# Mutating a minibinder against an Actinomycetes HTH merR-type domain-containing protein

The target, an HTH merR-type domain-containing protein from Actinomycetes, or possibly one domain of it: MRISEVARRSGVPATTLRYYEQLNLISSTRTSNGYREYGSEVLERLSFIHGAKQMDLELDQIKWLLEVTATGTCTNTRDVLHPLLADRLREVDDTIRRLEELRAGLARSLDYVATCPDSTRPCQSECAFKALT

The starting binder: MPNLSGEEARLYHRIFEYLFIENPGLDDDAEEDAFLASLGVPPARAKRIVNDLAAREAREGHSPEARQRAYDEFGRLAR

A model of the two together, with the target as the first chain:
């Protein structure tokens, strides 16, 4: 496949495909005219890269995982990937807890502000400040 | 988002427009090199910008909406 066909099928722009090739995440051969040519396996490789990026893995970690899969067994790949994903999951769970706490705090502050009495006096910081505690 | 000067933002905007908006399937390395040379900056600097844009694309997604947002942001910073 030419790079334009890979871009069309994968949704990855040709410039980004060249960047991935530069980093040795994907590889091509050259035609006699100098154009890049990719085997159909490139689509699976791009799908793996996309999945790893969605798990917030860095491109250098992804390159290492691809090398392990190329030189080792599926068990070797599993043993490398499992702790990386487990650590990511813990980080995501911690973030969810913090966001849940923030949401609850915002909901309490919103209810508090909604119950502030009407006043024609200048608003003192007491009411507004208590909405944040 | 990296700190962009107005001049650097203009380079990002022009390169993004040409390689990601107008010619996303560009297969000819010589045509890309000629475009980058036309910008009047050292080739290594232009190439670093291309790589920064590709890395951003990989992070933020490939949808037309994501590209349009990026294009508009660089245009705003370039003004």
């Amino acid at each position: 496949m030419r790079i334009s066909e890979v871009a069309r099928r994968s949704g990855v722009p040709a410039t980004t495909l060249r960047y991935y090739e530069q980093l040795n995440l994907i590889s091509s051969t050259r035609t006699s005219n100098g154009y890049r040519e990719y085997g159909s396996e490139v689509l699976e490789r791009l799908s793996f890269i996309h999945g790893a990026k969605q798990m917030d893995l860095e491109l250098d970690q992804i390159k290492w995982l691809l090398e392990v899969t190329a030189t080792g067994t599926c068990t070797n790949t599993r043993d490398v990937l499992h702790p990386l994903l487990a650590d990511r999951l813990r980080e995501v769970d911690d973030t969810i807890r913090r966001l849940e706490e923030l949401r609850a705090g915002l909901a309490r502050s919103l209810d508090y502000v909604a119950t502030c009495p009407d006043s024609t006096r200048p608003c003192q910081s007491e009411c507004a400040f208590k909405a944040l505690t | 988002m990296p700190n962009l000067s107005g001049e650097e933002a203009r380079l990002y905007h022009r390169i993004f427009e040409y390689l990601f908006i107008e010619n996303p399937g560009l297969d000819d390395d010589a045509e890309e090199d000629a475009f980058l040379a036309s910008l009047g900056v050292p080739p290594a600097r232009a190439k670093r910008i291309v790589n920064d844009l590709a890395a951003r694309e990989a992070r933020e997604g490939h949808s037309p909406e994501a590209r349009q947002r990026a294009y508009d942001e660089f245009g705003r910073l370039a003004r």

Nothing here is measured: the structures are computed, and each mutation's effect is inferred from how a prediction model judges the interface.

Round 1. We start with F to L at position 20, in the binder's first helix, and get a better predicted binder, which becomes the working design. Leucine rests on the target's P13 and T15, as phenylalanine does. Binder E57 now reaches target T16 while binder H62 leaves P13, so the smaller side chain may let the surfaces settle differently.

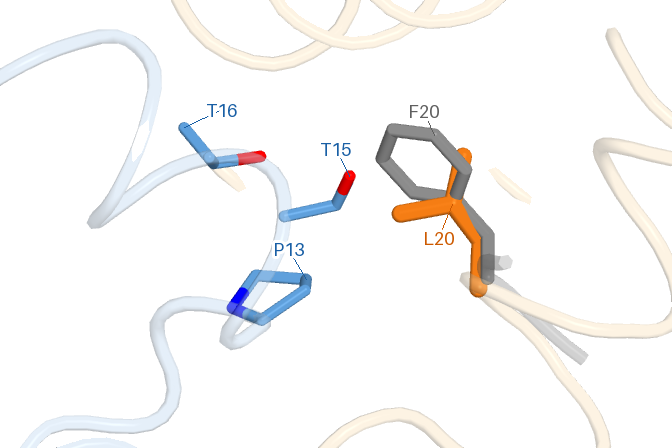
F to L at position 20, with the old side chain gray, the new one orange and target residues P13, T15 and T16 blue. Only one of the repeated predictions is pictured each time, with dashes for its possible hydrogen bonds; the description keeps to bonds found in a majority of the models.

Round 2. A to M at position 55, in the third helix, leaves predicted binding about the same. Both side chains lie against target Y19, and the extra length finds no new partner. Alanine stays.

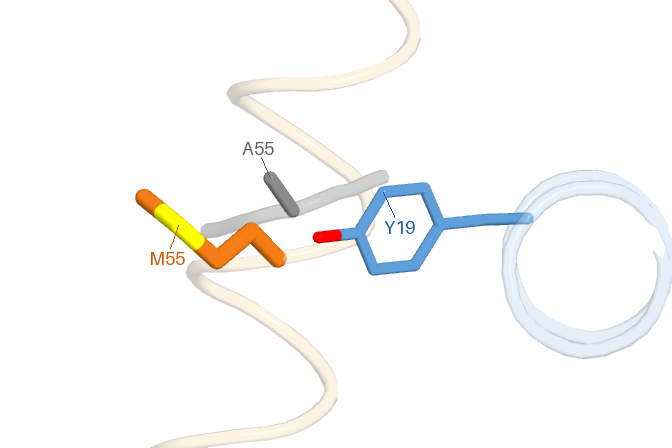
A to M at position 55, beside target Y19.

Round 3. Three mutations come together: P to V at position 24 and D to Y at position 27, both in a loop, and R to V at position 67, in the fourth helix. They are predicted to impair binding severely and are dropped. In the working design, P24 forms a backbone hydrogen bond with target A14, D27 makes a salt bridge with target R2, and R67 touches target P13. The variant cannot be placed reliably, and we cannot single out a cause.

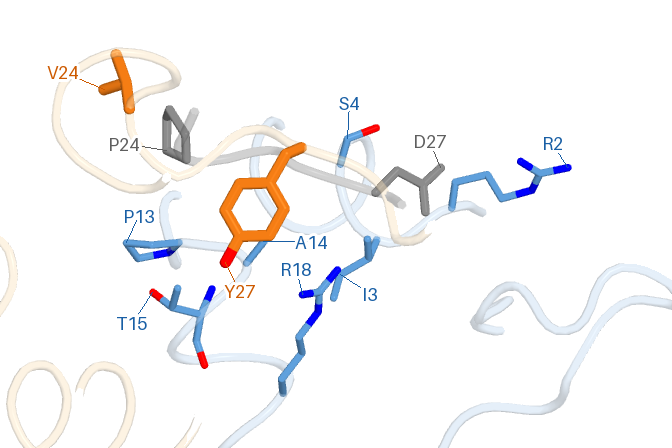
D to Y at position 27 and P to V at position 24, with target residues including R2, I3, A14 and R18.

Round 4. A to I at position 54, in the third helix, gives a poorer predicted binder. Alanine touches target Y19, and isoleucine adds target R18, but the binder shifts. Despite new contacts elsewhere, its P24 and L26 lose their backbone hydrogen bonds to target A14 and R18. The branched side chain probably needs too much room, and alanine remains.

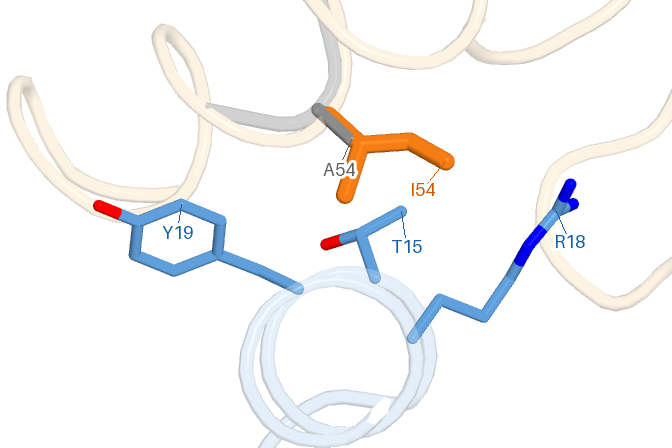
A to I at position 54 near target T15, R18 and Y19, with the old binder laid onto the new pose.

Round 5. A to M at position 54 is also predicted to impair binding and is discarded. Where alanine sits against target Y19, methionine yields no dependable arrangement. With both a branched and a flexible replacement faring worse, size looks like the constraint.

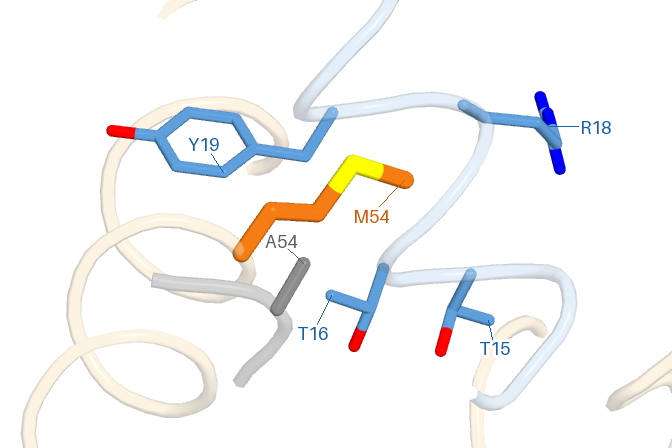
A to M at position 54, with target T15, T16, R18 and Y19.

Round 6. With H to F at position 62, in a loop, predicted binding is essentially unchanged. Histidine touches target V12 and hydrogen-bonds to target Y20. Phenylalanine cannot make that bond but spreads across the target's V12, P13 and T16, perhaps an even trade. We keep histidine.

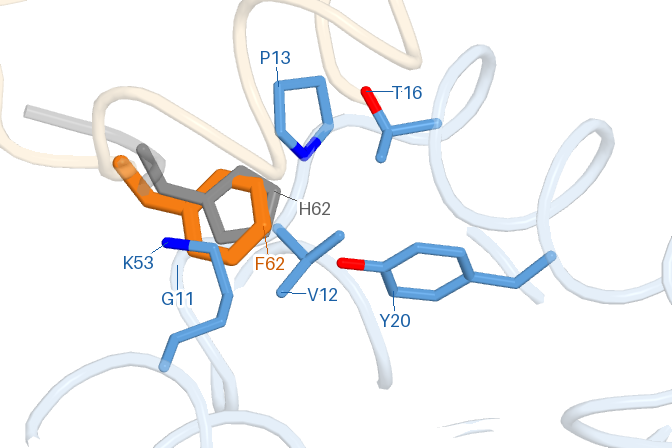
H to F at position 62, with target residues including V12, P13, T16 and Y20.

Round 7. N to S at position 51, in the third helix, makes little difference to predicted binding and is not adopted. Asparagine only grazes target Y19 and Q22, and serine grazes just Y19, so little seems to be at stake.

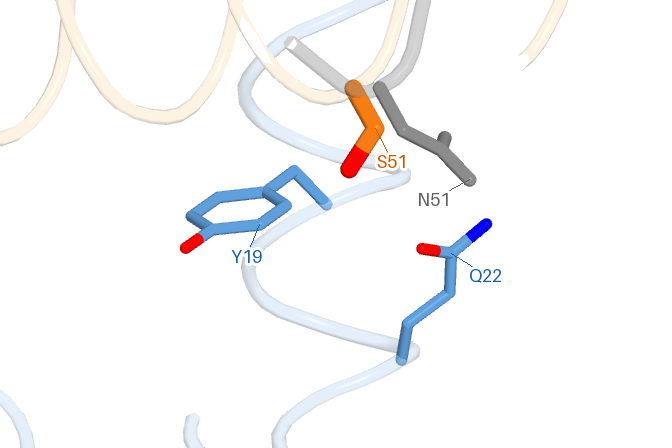
N to S at position 51, near target Y19 and Q22.

Round 8. L to N at position 20 makes a poorer predicted binder, so leucine stays. Asparagine swaps packing against target P13 and T15 for a hydrogen bond to T15. Binder D27 gains bonds to target R36, but the loop's backbone bonds to target A14 and R18 disappear. Nonpolar packing here may help hold that loop in place.

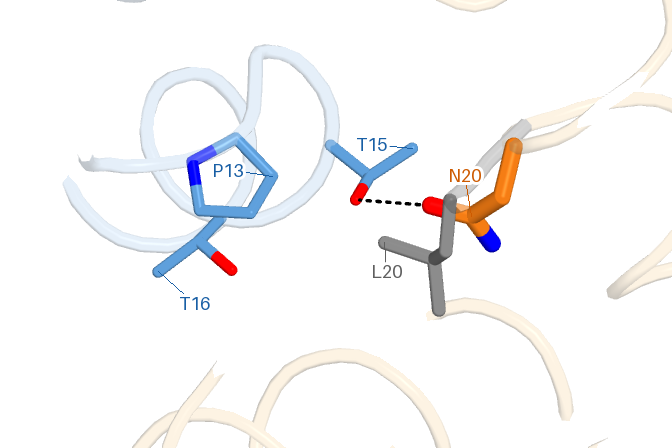
L to N at position 20, with target P13, T15 and T16.

Round 9. H to N at position 62 is predicted to impair binding and is set aside. Asparagine loses the hydrogen bond to target Y20 and merely brushes target G11, V12 and P13. Unlike phenylalanine, it seems too short to gain anything in return.

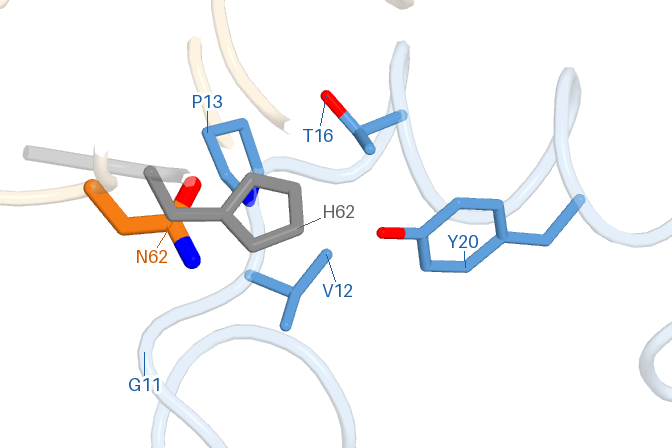
H to N at position 62, with target G11, V12, P13, T16 and Y20.

Round 10. L to Y at position 20, D to S at position 27 and E to Q at position 57, in the third helix, together give a far poorer predicted binder. The original residues meet the target's R2, I3, P13, T15, T16 and Y35, while the variant has no trustworthy placement. As in round 3, the charge that pairs with R2 is removed, though neither round isolates it. None of the three is kept.

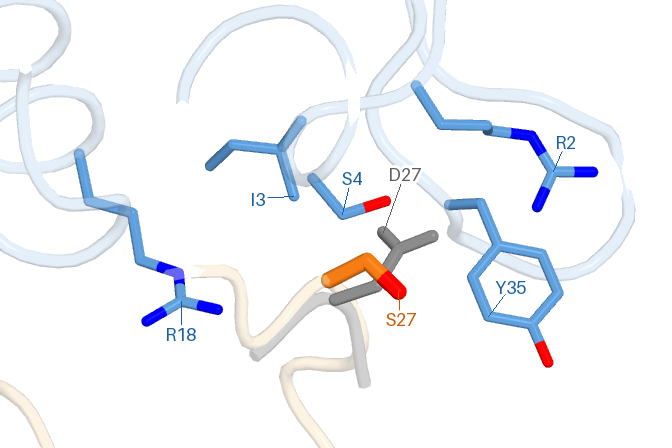
D to S at position 27, with target R2, I3, S4, R18 and Y35.

Round 11. P to R at position 24 is predicted to impair binding sharply, and proline stays. The variant's position on the target is uncertain. Because the original bond to target A14 comes from the backbone, proline's rigidity may be what shapes the loop to make it.

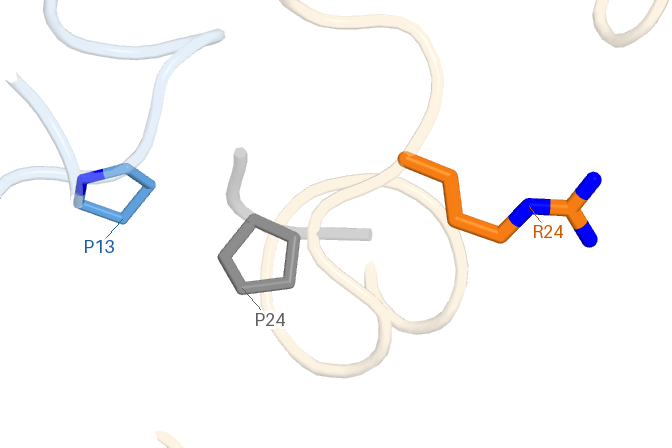
P to R at position 24 near target P13, with the variant laid onto the earlier design's pose.

Round 12. E to R at position 32, in the second helix, is predicted to improve binding and joins the working design. A salt bridge with target R18 gives way to two neighboring positive charges, so the direct contact does not explain the gain. Binder D27 does acquire a backbone hydrogen bond to R18, which may be freer without the glutamate.

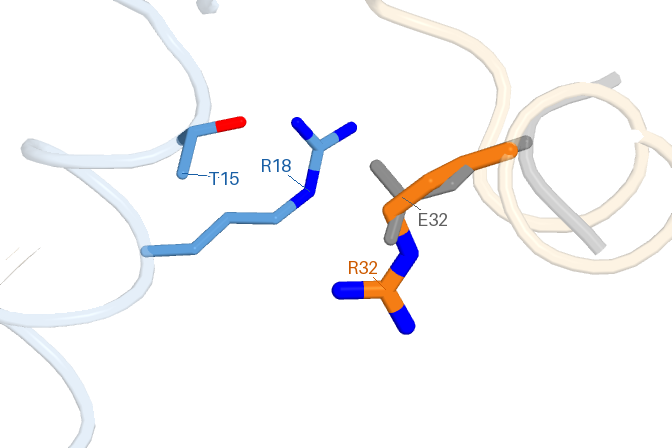
E to R at position 32, beside target T15 and R18.

Round 13. Combining L to F at position 20, L to S at position 26, in the loop, and E to M at position 57 yields a poorer predicted binder, which we leave behind. Phenylalanine adds contact with target T15, and serine keeps the backbone bond to target R18. However, methionine gives up glutamate's packing against target P13 and T16, and binder D27 loses its bond to R18. The individual effects cannot be separated.

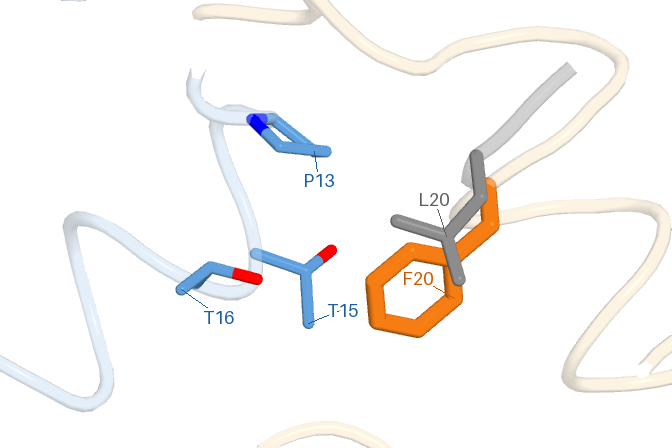
L to F at position 20, with target P13, T15 and T16.

Round 14. E to D at position 57 produces a better predicted binder and is carried forward. Aspartate keeps the charge and the contact with target P13, and turns packing against target T16 into a hydrogen bond. The shorter side chain probably positions its carboxylate better for the threonine's hydroxyl.

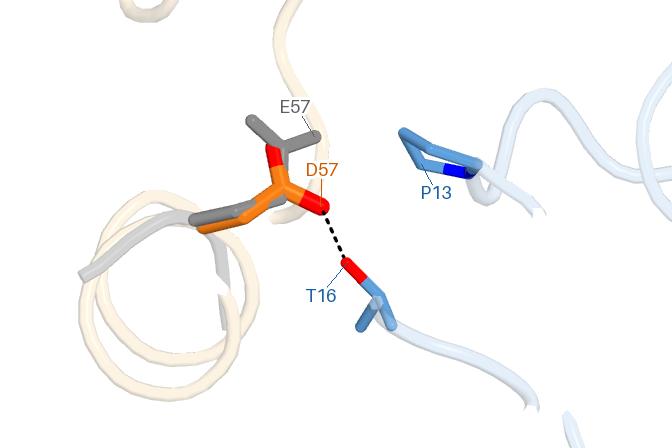
E to D at position 57, beside target P13 and T16.

Round 15. Predicted binding holds level with H to Q at position 62, so histidine remains. Glutamine exchanges the contacts with target V12 and Y20 for a hydrogen bond to the backbone of target K53. Being longer than asparagine may let it reach a substitute partner.

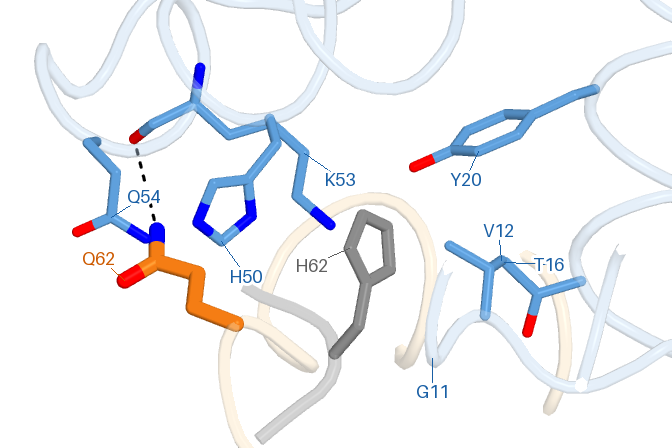
H to Q at position 62, with target residues including V12, Y20 and K53.

Round 16. P to R at position 2, in the binder's opening loop, gives a much poorer predicted binder and is rejected. Neither residue contacts the target consistently. Binder N51 loses touch with target Y19, but that hardly explains so large an effect.

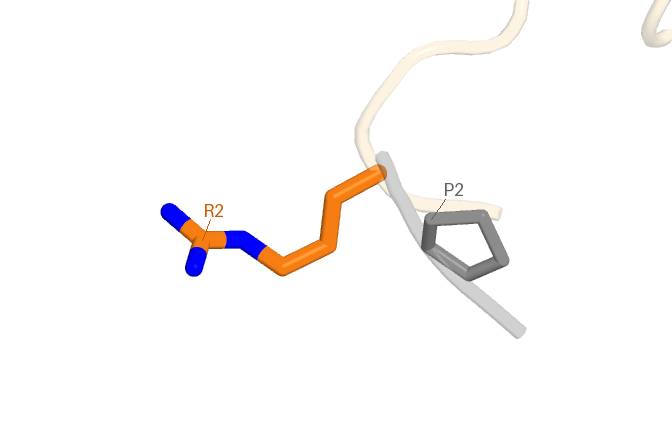
P to R at position 2, with no target residue close enough to draw.

Round 17. L to F at position 20, G to I at position 61, in a loop, and F to Y at position 74, in the fourth helix, are together predicted to improve binding. All three enter the working design. Phenylalanine covers target P13 and T15 as leucine does, and position 74 has no consistent target contact either way. Glycine only skims target H50, whereas I61 makes a backbone hydrogen bond to target K53, as binder D57 now does too. Those bonds may outweigh a lost salt bridge between binder D29 and target R30, but no single mutation can take the credit.

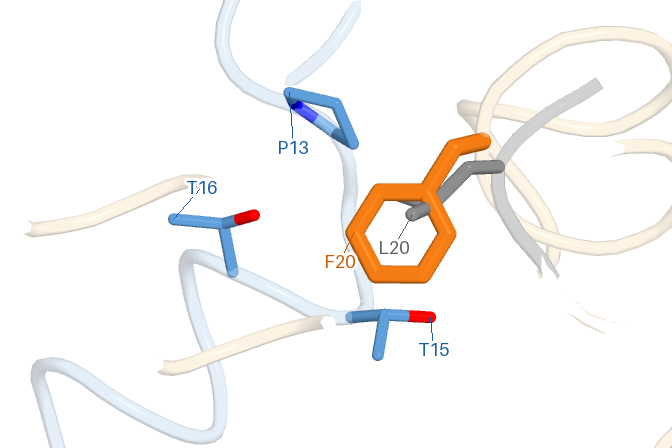
L to F at position 20, near target P13, T15 and T16.

Round 18. R to V at position 32 has no clear effect on predicted binding, and arginine stays. Valine removes the positive charge beside target R18 and scarcely reaches that residue. This suggests that round 12 owes more to losing glutamate than to gaining arginine.

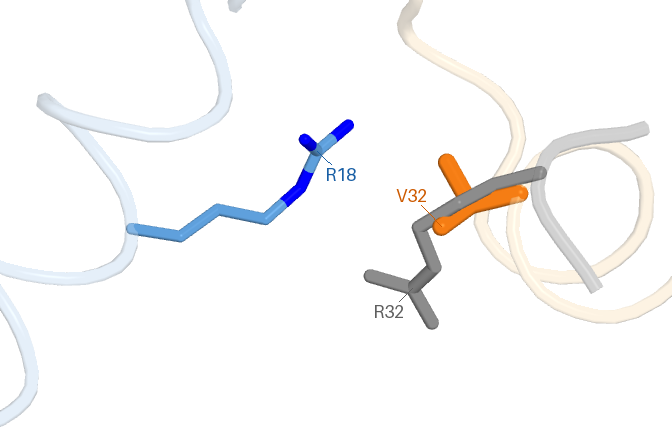
R to V at position 32, beside target R18.

Round 19. L to M at position 19, in the first helix, gives a comparable predicted binder. Methionine settles against target T15, which leucine only brushes, but the added contact brings no evident benefit. Leucine is retained.

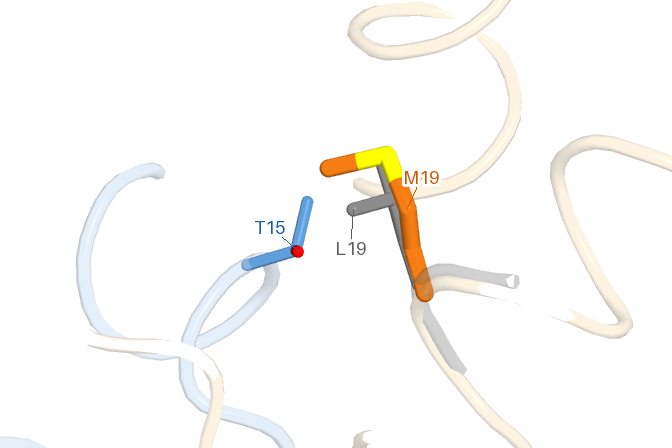
L to M at position 19, beside target T15.

The best design overall comes from round 17: MPNLSGEEARLYHRIFEYLFIENPGLDDDAERDAFLASLGVPPARAKRIVNDLAARDAREIHSPEARQRAYDEYGRLAR

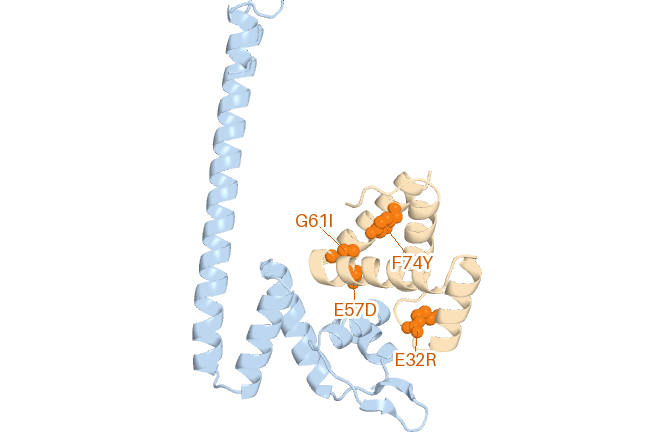
The final complex, with the target pale blue, the binder pale orange and the side chains that differ from the start as orange spheres.

This is a far better predicted binder than the starting design, and its interface is modelled with confidence. It carries R32, D57, I61 and Y74, with position 20 back at phenylalanine.

So what does this target want? The predictions favor a nonpolar residue, leucine or phenylalanine, at binder position 20 over target P13 and T15. They favor keeping the following loop, with proline at 24, backbone bonds to target A14 and R18, and aspartate at 27 facing target R2. Along the third helix, they favor a small alanine at 54 against target Y19 and a short aspartate at 57 bonding to target T16, while position 55 tolerates methionine. Backbone bonds from binder positions 57, 58 and 61 to target K53 extend the modelled interface, and position 62 seems to need enough reach to find a partner.

The predictions argue against bulk at binder position 54, asparagine at 20 or 62, arginine in place of proline at 2 or 24, and glutamate at 32, however attractive its salt bridge looks.